# Reading mutations in a minibinder against the RuvABC endonuclease

The target is the bacterial Holliday junction resolvasome RuvABC endonuclease subunit.

Target sequence: MNKPTAFIGIDPGKSGAIALLAEDAAQVQVLDYPGTPDIAASIVRDWCAGFRVLLCALERVQAFPKQGASSTFVFGTNYGIWQGILATLGVPHVMPTPREWQKGLVRKTDGTDPKGRTLAVARRLFPPAQFPAVDISRKKHDGRADALLLAWWARKQTVSQ

Starting binder sequence: GLAELEAEFRRALREAAAVARKDPEYLDIAANLERLARSGNVRVARAILKVDKKEVPDNPELARMIRRVLRLRRRVKRARKRAQ

The predicted pose of the binder on its target:
Amino acid sequence: MNKPTAFIGIDPGKSGAIALLAEDAAQVQVLDYPGTPDIAASIVRDWCAGFRVLLCALERVQAFPKQGASSTFVFGTNYGIWQGILATLGVPHVMPTPREWQKGLVRKTDGTDPKGRTLAVARRLFPPAQFPAVDISRKKHDGRADALLLAWWARKQTVSQ
Amino acid sequence: GLAELEAEFRRALREAAAVARKDPEYLDIAANLERLARSGNVRVARAILKVDKKEVPDNPELARMIRRVLRLRRRVKRARKRAQ
């Protein structure tokens, strides 16, 4: 009958991730970027079949001045793939900067460095006892943590007055 | 009535989208406004337009149109609640 409402968070890049968070915060999934646009599109399509995806937060990133042209092109290509998938499937989305989505969610007191902070916050929100399918146990899982927090942030945007 | 207010809300969204589409810098905002006009979803509209509003201070015309859309959104939300 009615599909449950859910939110998507996307940490772009080859080392990025995508997360789904149901509105009741009881169902959550997180997956690394699968390496191909076909599989990435299938993930979003399948989630849209099972959930009414109300909003996706696709993290807006900016090229750093010292970043090489080849690295910038590869990242921009991945970013564009996500935008194309979301547009084709009709998924409403916004593109917050890290500063925008972390405001009020991630604080300097959560850790000594940016990756440690987002991992700590994500682990508090998705403890393994309650979310055994969510693996953010390692430092290299910062992309998963970011995707989860982006989904959380997207949900927060729709519940305010 | 509610139907008239809903139509005004959707029309305001389409008008703002048309203005945004004239500027390549605002094509993403225009796409969001077009999607919102089709859906009429006031939860999604608030979420998207609050993020987009931070992007438009450099375009006074578009900023004014988004503020009007946000006022209409509040009226639609209130009117829908009364109709429940």
């Amino acid at each position: 009958m009615n599909k449950p409402t859910a939110f998507i968070g996307i940490d772009p890049g080859k080392s990025g991730a995508i997360a789904l968070l149901a509105e009741d915060a009881a169902q959550v999934q997180v997956l690394d970027y699968p390496g191909t646009p076909d599989i990435a599109a299938s993930i979003v399509r399948d989630w849209c079949a099972g959930f009414r995806v109300l909003l996706c937060a696709l993290e807006r990133v900016q090229a750093f001045p010292k970043q090489g042209a080849s690295s910038t092109f590869v990242f921009g290509t991945n970013y564009g793939i996500w935008q194309g998938i979301l547009a084709t499937l009709g998924v409403p989305h916004v593109m917050p900067t890290p500063r925008e989505w972390q405001k009020g969610l991630v604080r300097k007191t959560d850790g000594t460095d940016p990756k440690g902070r987002t991992l700590a916050v994500a682990r508090r929100l998705f403890p393994p006892a309650q979310f055994p399918a969510v693996d953010i146990s390692r430092k290299k899982h910062d992309g998963r943590a970011d995707a989860l927090l982006l989904a959380w942030w997207a949900r927060k945007q729709t519940v305010s007055q | 009535g509610l139907a008239e207010l809903e139509a005004e809300f959707r029309r305001a969204l389409r008008e703002a989208a048309a203005v945004a589409r004239k500027d390549p810098e605002y094509l993403d905002i225009a796409a969001n406004l077009e999607r919102l006009a089709r859906s009429g979803n006031v939860r999604v509209a608030r979420a998207i337009l609050k993020v987009d509003k931070k992007e438009v201070p450099d375009n006074p015309e578009l900023a004014r149109m988004i503020r009007r859309v946000l006022r209409l959104r509040r009226r639609v939300k209130r009117a829908r609640k009364r109709a429940q």

Every structure and outcome here is a computed prediction, and none has been measured in an experiment.

## Trial 1: R35E

Problem: What happens if Arg35, in the binder's second helix, becomes glutamate?

Solution: R35E is predicted to destabilize the complex. The binder has no reliable placement on the target with either charge, so contacts cannot tell us why. The starting design remains the parent sequence, the best so far and the basis for the next trial.

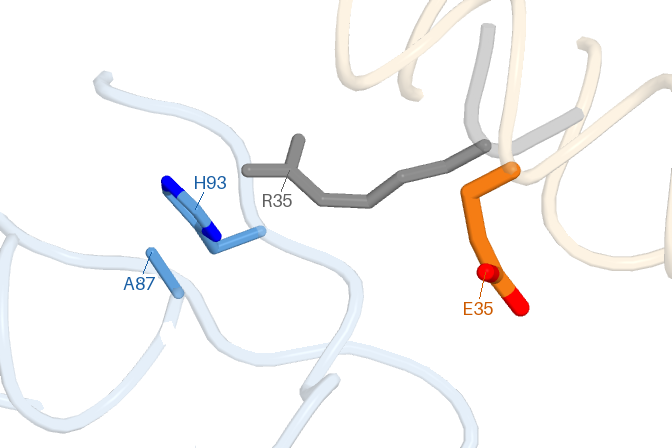
R35E near target Ala87 and His93, with the old side chain in gray, the new one in orange and target residues in blue. Each close-up shows one of several predicted models, with close polar atoms joined by dashes; the text goes by what most predictions agree on, which may be fewer bonds.

## Trial 2: N41F

Problem: How does an aromatic ring fare in place of Asn41, in a binder loop?

Solution: The prediction is that N41F destabilizes the complex. Phenylalanine offers more nonpolar surface, but the binding arrangement stays uncertain, and the mutation is dropped.

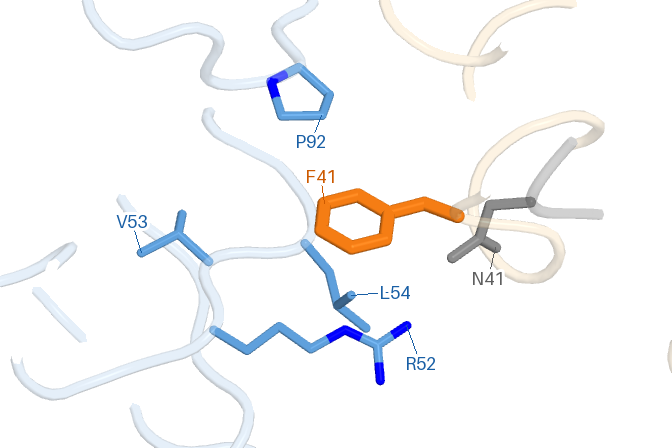
N41F with target Arg52, Val53, Leu54 and Pro92.

## Trial 3: A47R + K54L + R73Y

Problem: Suppose the binder's third helix gains a positive charge at 47 and loses one at 54, while Arg73 in its fourth helix becomes tyrosine. What follows?

Solution: Together these mutations are predicted to destabilize the complex. With no trustworthy pose and three simultaneous changes, we cannot assign a cause. The parent sequence stands.

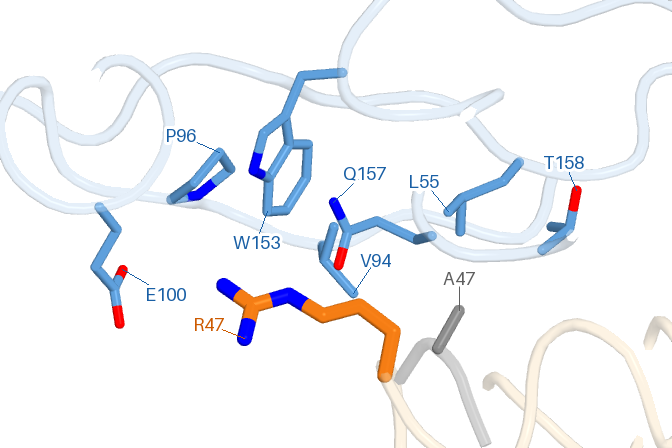
A47R with target residues including Leu55, Val94, Glu100 and Trp153.

## Trial 4: N41H + R43V

Problem: What about histidine at binder loop position 41, with valine replacing Arg43 in the third helix?

Solution: This pair is predicted to destabilize the complex and is set aside. It removes a long, positive side chain, but neither version docks convincingly enough to show whether that matters.

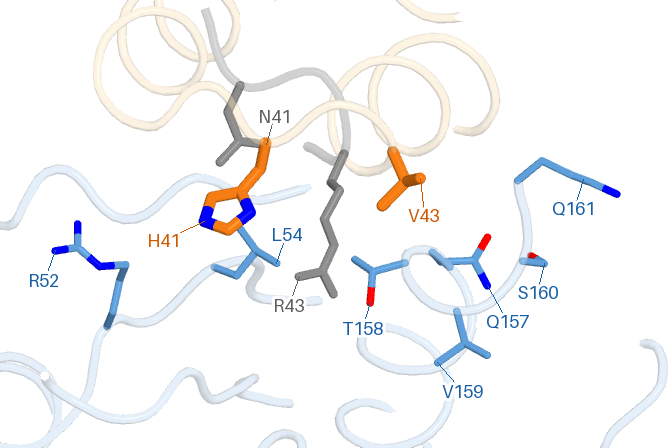
N41H + R43V with target residues including Arg52, Leu54, Gln157 and Thr158.

## Trial 5: K54F + E55D

Problem: In the binder's third helix, Lys54 turns aromatic and Glu55 shortens by one carbon. Which way does the prediction go?

Solution: Predicted stability is about unchanged. The binder's position is still unresolved, and neither mutation is kept.

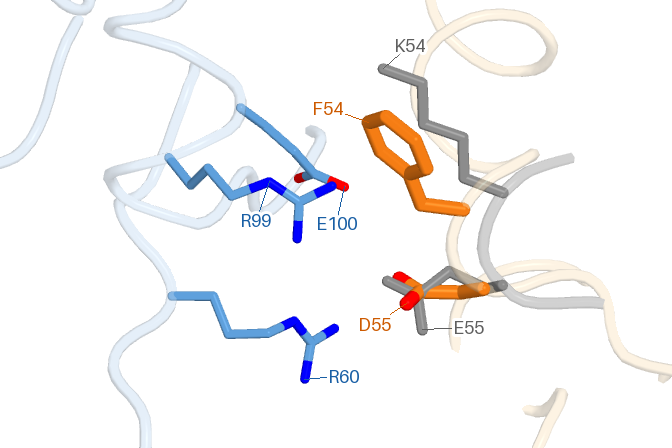
K54F + E55D with target Arg60, Arg99 and Glu100.

## Trial 6: A47V + V51F

Problem: Binder positions 47 and 51 lie one turn apart on the third helix. What comes of enlarging both nonpolar side chains?

Solution: The pair is predicted to stabilize the complex, and a well-defined pose emerges. Binder Val47 rests against target Leu55, Val94, Gln157 and Thr158, while Phe51 meets target Val94, Pro96, Glu100 and Trp153. The larger side chains plausibly form a ridge that covers this largely nonpolar patch, though we cannot divide the credit. Both enter the parent sequence.

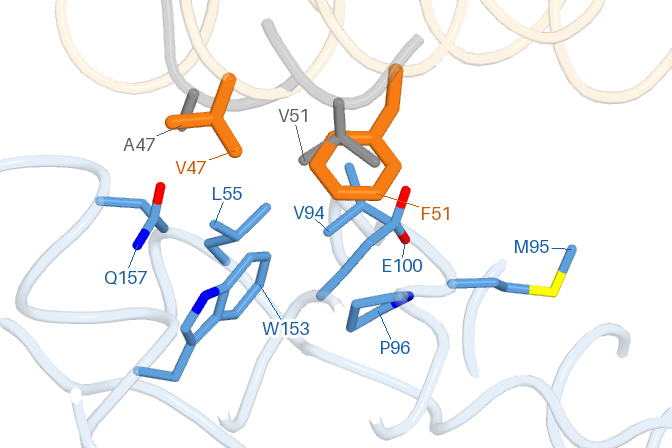
A47V + V51F with target residues including Leu55, Val94, Pro96 and Trp153.

## Trial 7: Y26H

Problem: Does it matter if Tyr26, in a binder loop, becomes the smaller histidine?

Solution: Y26H is predicted to stabilize the complex and is carried forward. Neither ring touches the target consistently. Elsewhere, binder Arg35, Val47 and Ile48 lose their packing against target Gly90, Thr158 and Leu55, respectively. The contacts do not explain the gain.

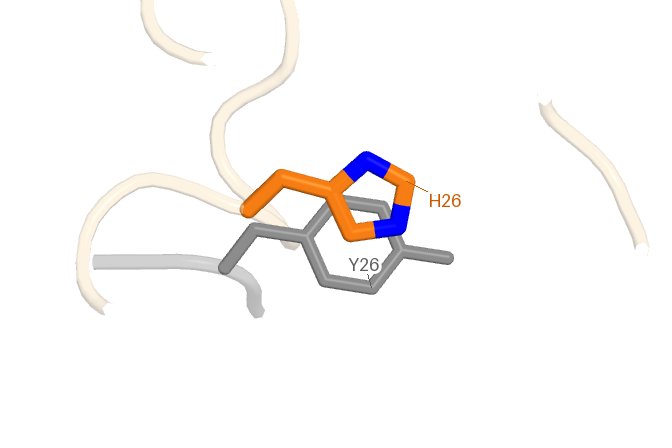
Y26H, with no target residue near enough to draw.

## Trial 8: R35E

Problem: The charge reversal in the binder's second helix returns, now in the current parent sequence. What do you expect?

Solution: This time R35E is predicted to stabilize the complex, and it is kept. Binder Arg35 only grazes target Gly90, whereas Glu35 lies against both Gly90 and Pro92. Binder Asn32 gains packing with target Pro92 and a hydrogen bond to the His93 backbone, and binder Ile48 regains target Leu55. In exchange, binder Arg46 loses its hydrogen bond to the target Gln157 backbone, and binder Val47 leaves target Leu55 and Val94.

Glutamate forms no salt bridge here, so its shorter side chain may simply fit this target loop better. The contrast with trial 1 suggests that the benefit depends on the binder already having a settled pose.

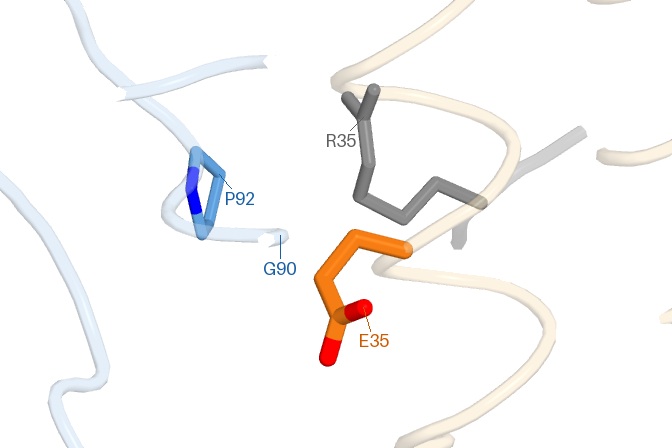
R35E with target Gly90 and Pro92.

## Trial 9: R43E + F51A + K77R

Problem: What if the binder's third helix reverses its charge at 43 and loses its ring at 51, while Lys77 in the fourth becomes arginine?

Solution: The combination is predicted to destabilize the complex greatly and is discarded. Binder Arg43 forms a salt bridge with target Glu23 and leans on Thr158; glutamate merely brushes target Thr158 and Ser160. Binder Phe51 spans target Val94, Met95, Pro96, Glu100 and Trp153, of which alanine reaches only Val94. Binder position 77 loses a faint contact with target Gln161. The broken ion pair and the uncovered patch are both likely costs, but neither is tested alone.

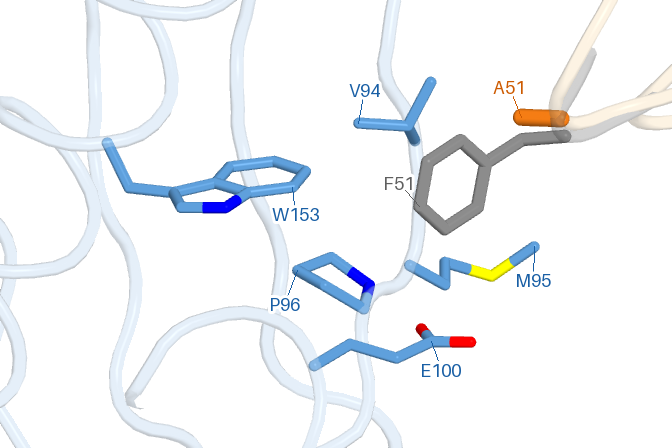
F51A with target Val94, Met95, Pro96, Glu100 and Trp153.

## Trial 10: K77L

Problem: What is the effect of changing only Lys77, in the binder's fourth helix, to leucine?

Solution: K77L is predicted to destabilize the complex sharply, so lysine stays. A glancing contact with target Gln161 gives way to an equally faint one with Ser160, too little to account for the loss. Losing charge or exposing a greasy side chain might matter, but that is conjecture.

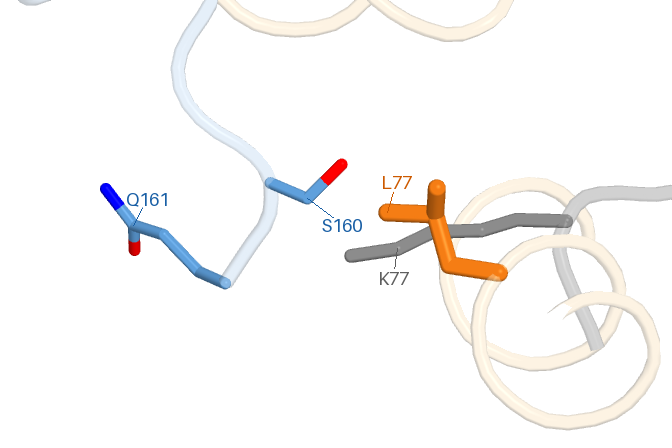
K77L with target Ser160 and Gln161.

## Trial 11: R43K + V47H

Problem: On the binder's third helix, lysine keeps the charge at 43 and histidine brings a polar ring to 47. How does the complex respond?

Solution: These mutations are predicted to destabilize it severely, and the binder adopts a different pose. Binder position 43 gives up its salt bridge to target Glu23 and its packing with Thr158, settling on Gln157. Binder position 47 moves from target Gln157 to Trp153. Lysine may lack arginine's reach, or histidine may fit poorly where valine sits. Neither is retained.

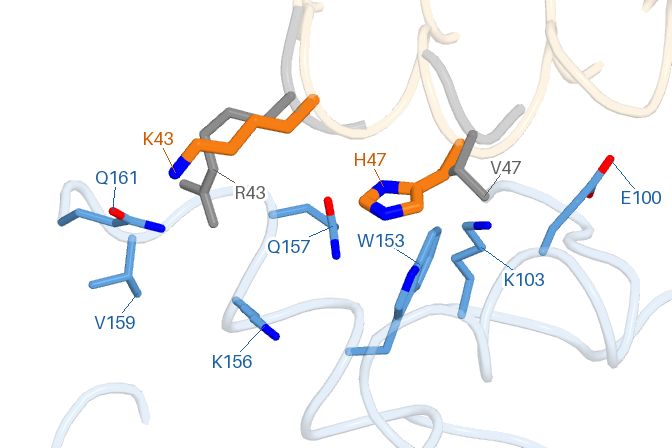
R43K + V47H, with the old binder laid onto the new pose, near target residues including Trp153 and Gln157.

## Trial 12: L13F + V69L + R82A

Problem: Binder Leu13 in the first helix and Val69 in the fourth both grow, while Arg82, also in the fourth, shrinks to alanine. What results?

Solution: The three are predicted to stabilize the complex and join the parent sequence. None makes a lasting target contact before or after, although binder Val47 recovers its packing against target Leu55. Altered packing within the binder could be adjusting how its helices are presented, but no single mutation can be credited.

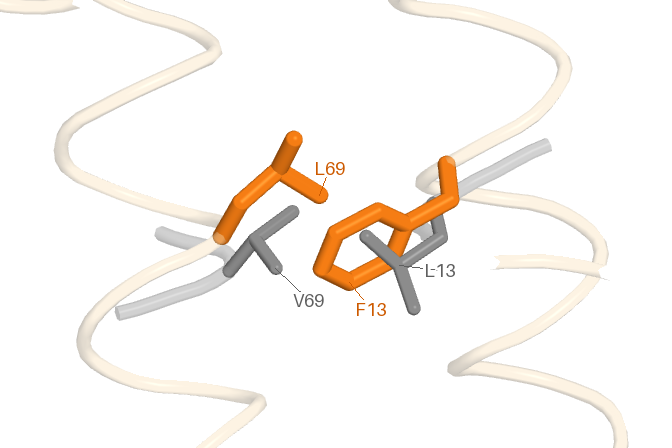
L13F + V69L, with no target residue close enough to show.

## Trial 13: N41M + R43G

Problem: Consider methionine at binder loop position 41 and glycine at 43 in the third helix. Where does the balance fall?

Solution: The pair is predicted to destabilize the complex by a wide margin and is dropped. Binder Met41 packs against target Leu54, which Asn41 hardly reaches, but binder Gly43 cannot keep the salt bridge to target Glu23. Binder Val44 gains target Thr158, while binder Val47 loses target Leu55. The missing ion pair, perhaps with glycine's tendency to loosen helices, may outweigh the new packing.

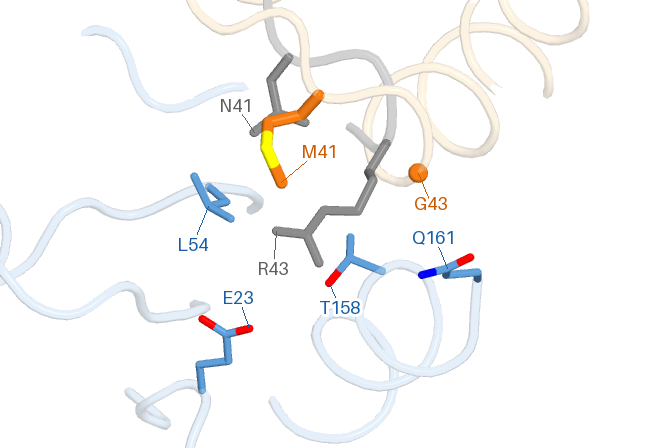
N41M + R43G with target Glu23, Leu54, Thr158 and Gln161.

## Trial 14: N32D

Problem: Aspartate has nearly the shape of asparagine but carries a charge. What does it do at position 32 of the binder's second helix?

Solution: N32D is predicted to destabilize the complex strongly. Binder Asn32 sits against target Pro92 and hydrogen-bonds to the His93 backbone, while aspartate holds no steady contact. Binder Glu35 also loses target Gly90 and Pro92, and binder Ile48 loses target Leu55, despite some gains at binder Arg43 and Val47. A likely reason is that the amide can donate a hydrogen bond to a backbone carbonyl, which a carboxylate cannot. Asn32 stays.

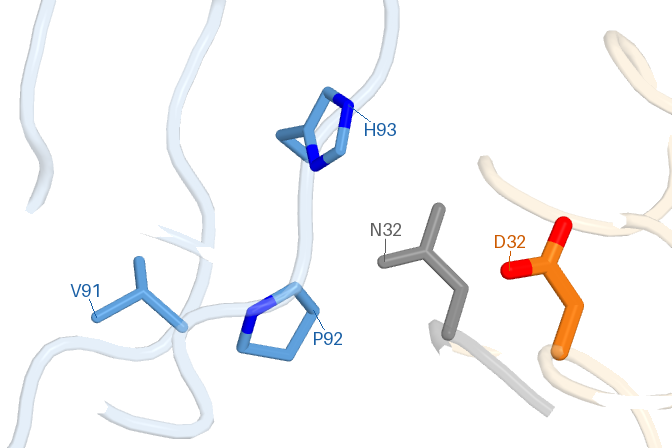
N32D with target Val91, Pro92 and His93.

## Trial 15: I48N + E55D

Problem: What happens when the binder's third helix takes a polar amide at 48 and a shorter acid at 55?

Solution: The mutations are predicted to destabilize the complex, leaving the parent sequence as it is. Binder Ile48 covers target Leu55, Pro92 and His93, and asparagine trades that for a hydrogen bond to the His93 backbone. Either acid at binder position 55 pairs with target Arg60. Lost nonpolar packing therefore seems the likelier cause, even though binder Ala31 gains target Ala87 and binder Val47 gains target Val94.

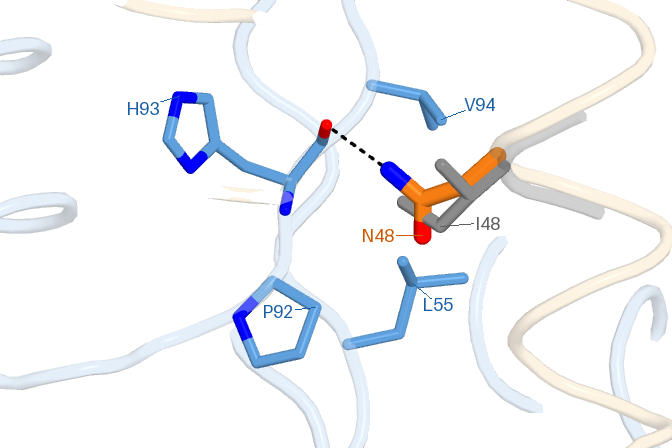
I48N with target Leu55, Pro92, His93 and Val94.

## Trial 16: L70R

Problem: How does arginine fare in place of Leu70, in the binder's fourth helix?

Solution: L70R is predicted to stabilize the complex and is adopted. Neither residue engages the target steadily, so direct contacts offer no explanation. Arginine may suit a solvent-facing site better.

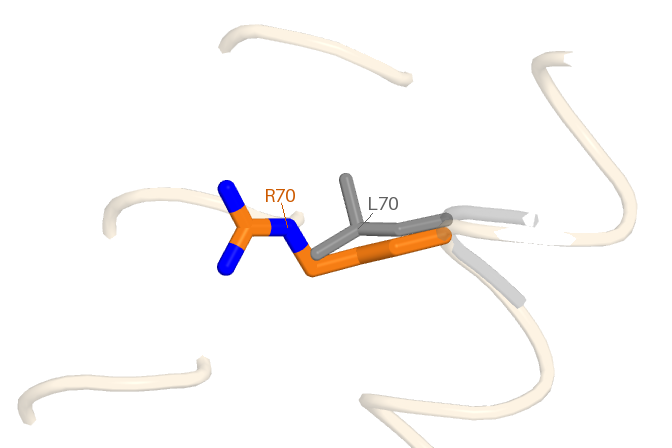
L70R, with no target residue within drawing range.

## Trial 17: E35R + R43F + F51V

Problem: Binder positions 35 and 51 revert to their starting residues, while 43 becomes phenylalanine. What is your prediction?

Solution: This set is predicted to destabilize the complex greatly, and no dependable pose remains. In the parent sequence, Glu35 rests on target Gly90 and Pro92, Arg43 bonds to target Glu23 and the Thr158 backbone, and Phe51 covers target Val94, Met95, Pro96 and Trp153. Removing these supports together probably explains the loss, though their shares are unknown. The mutations are rejected.

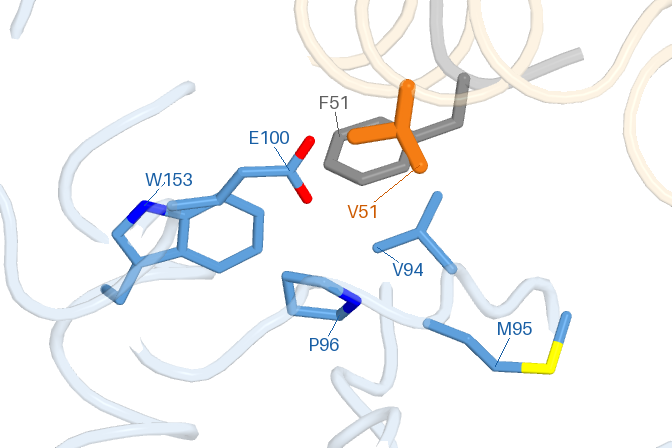
F51V with target Val94, Met95, Pro96, Glu100 and Trp153.

## The resulting design: L13F + Y26H + R35E + A47V + V51F + V69L + L70R + R82A

The best design comes from trial 16. Its mutations are together predicted to stabilize the complex greatly relative to the start, and its interface is modelled with confidence.

Final sequence: GLAELEAEFRRAFREAAAVARKDPEHLDIAANLEELARSGNVRVARVILKFDKKEVPDNPELARMIRRLRRLRRRVKRARKAAQ

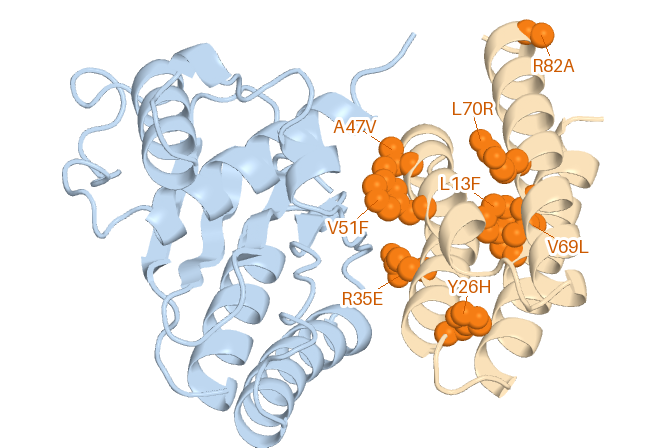
The whole final complex, with the target in pale blue, the binder in pale orange and side chains that differ from the start as orange spheres.

## What does this target want from a binder?

The predictions favor a nonpolar ridge on the binder's third helix. An aromatic ring at 51 covers target Val94, Met95, Pro96 and Trp153. Beside it, the binder's branched Val44, Val47 and Ile48 together meet target Leu54, Leu55, Pro92, His93 and Gln157.

Complementary charges flank the ridge in the model: binder Arg43 pairs with target Glu23, binder Lys54 with target Glu100, and binder Glu55 with target Arg60. Binder Arg43 and Arg46 also hydrogen-bond to the target backbone at Thr158 and Gln157, respectively.

On the binder's second helix, the predictions favor a neutral amide at 32 to hydrogen-bond with target His93 and, once the pose is established, glutamate over arginine at 35 against target Gly90 and Pro92. Binder Asp28 and Ala31 add packing on target His93 and Ala87.

The clearest things to avoid in the binder are aspartate at 32 and leucine at 77, each predicted to be very costly alone. The predictions also disfavor shrinking Phe51, replacing Arg43 or making 47 or 48 polar, although that evidence comes only from combined mutations.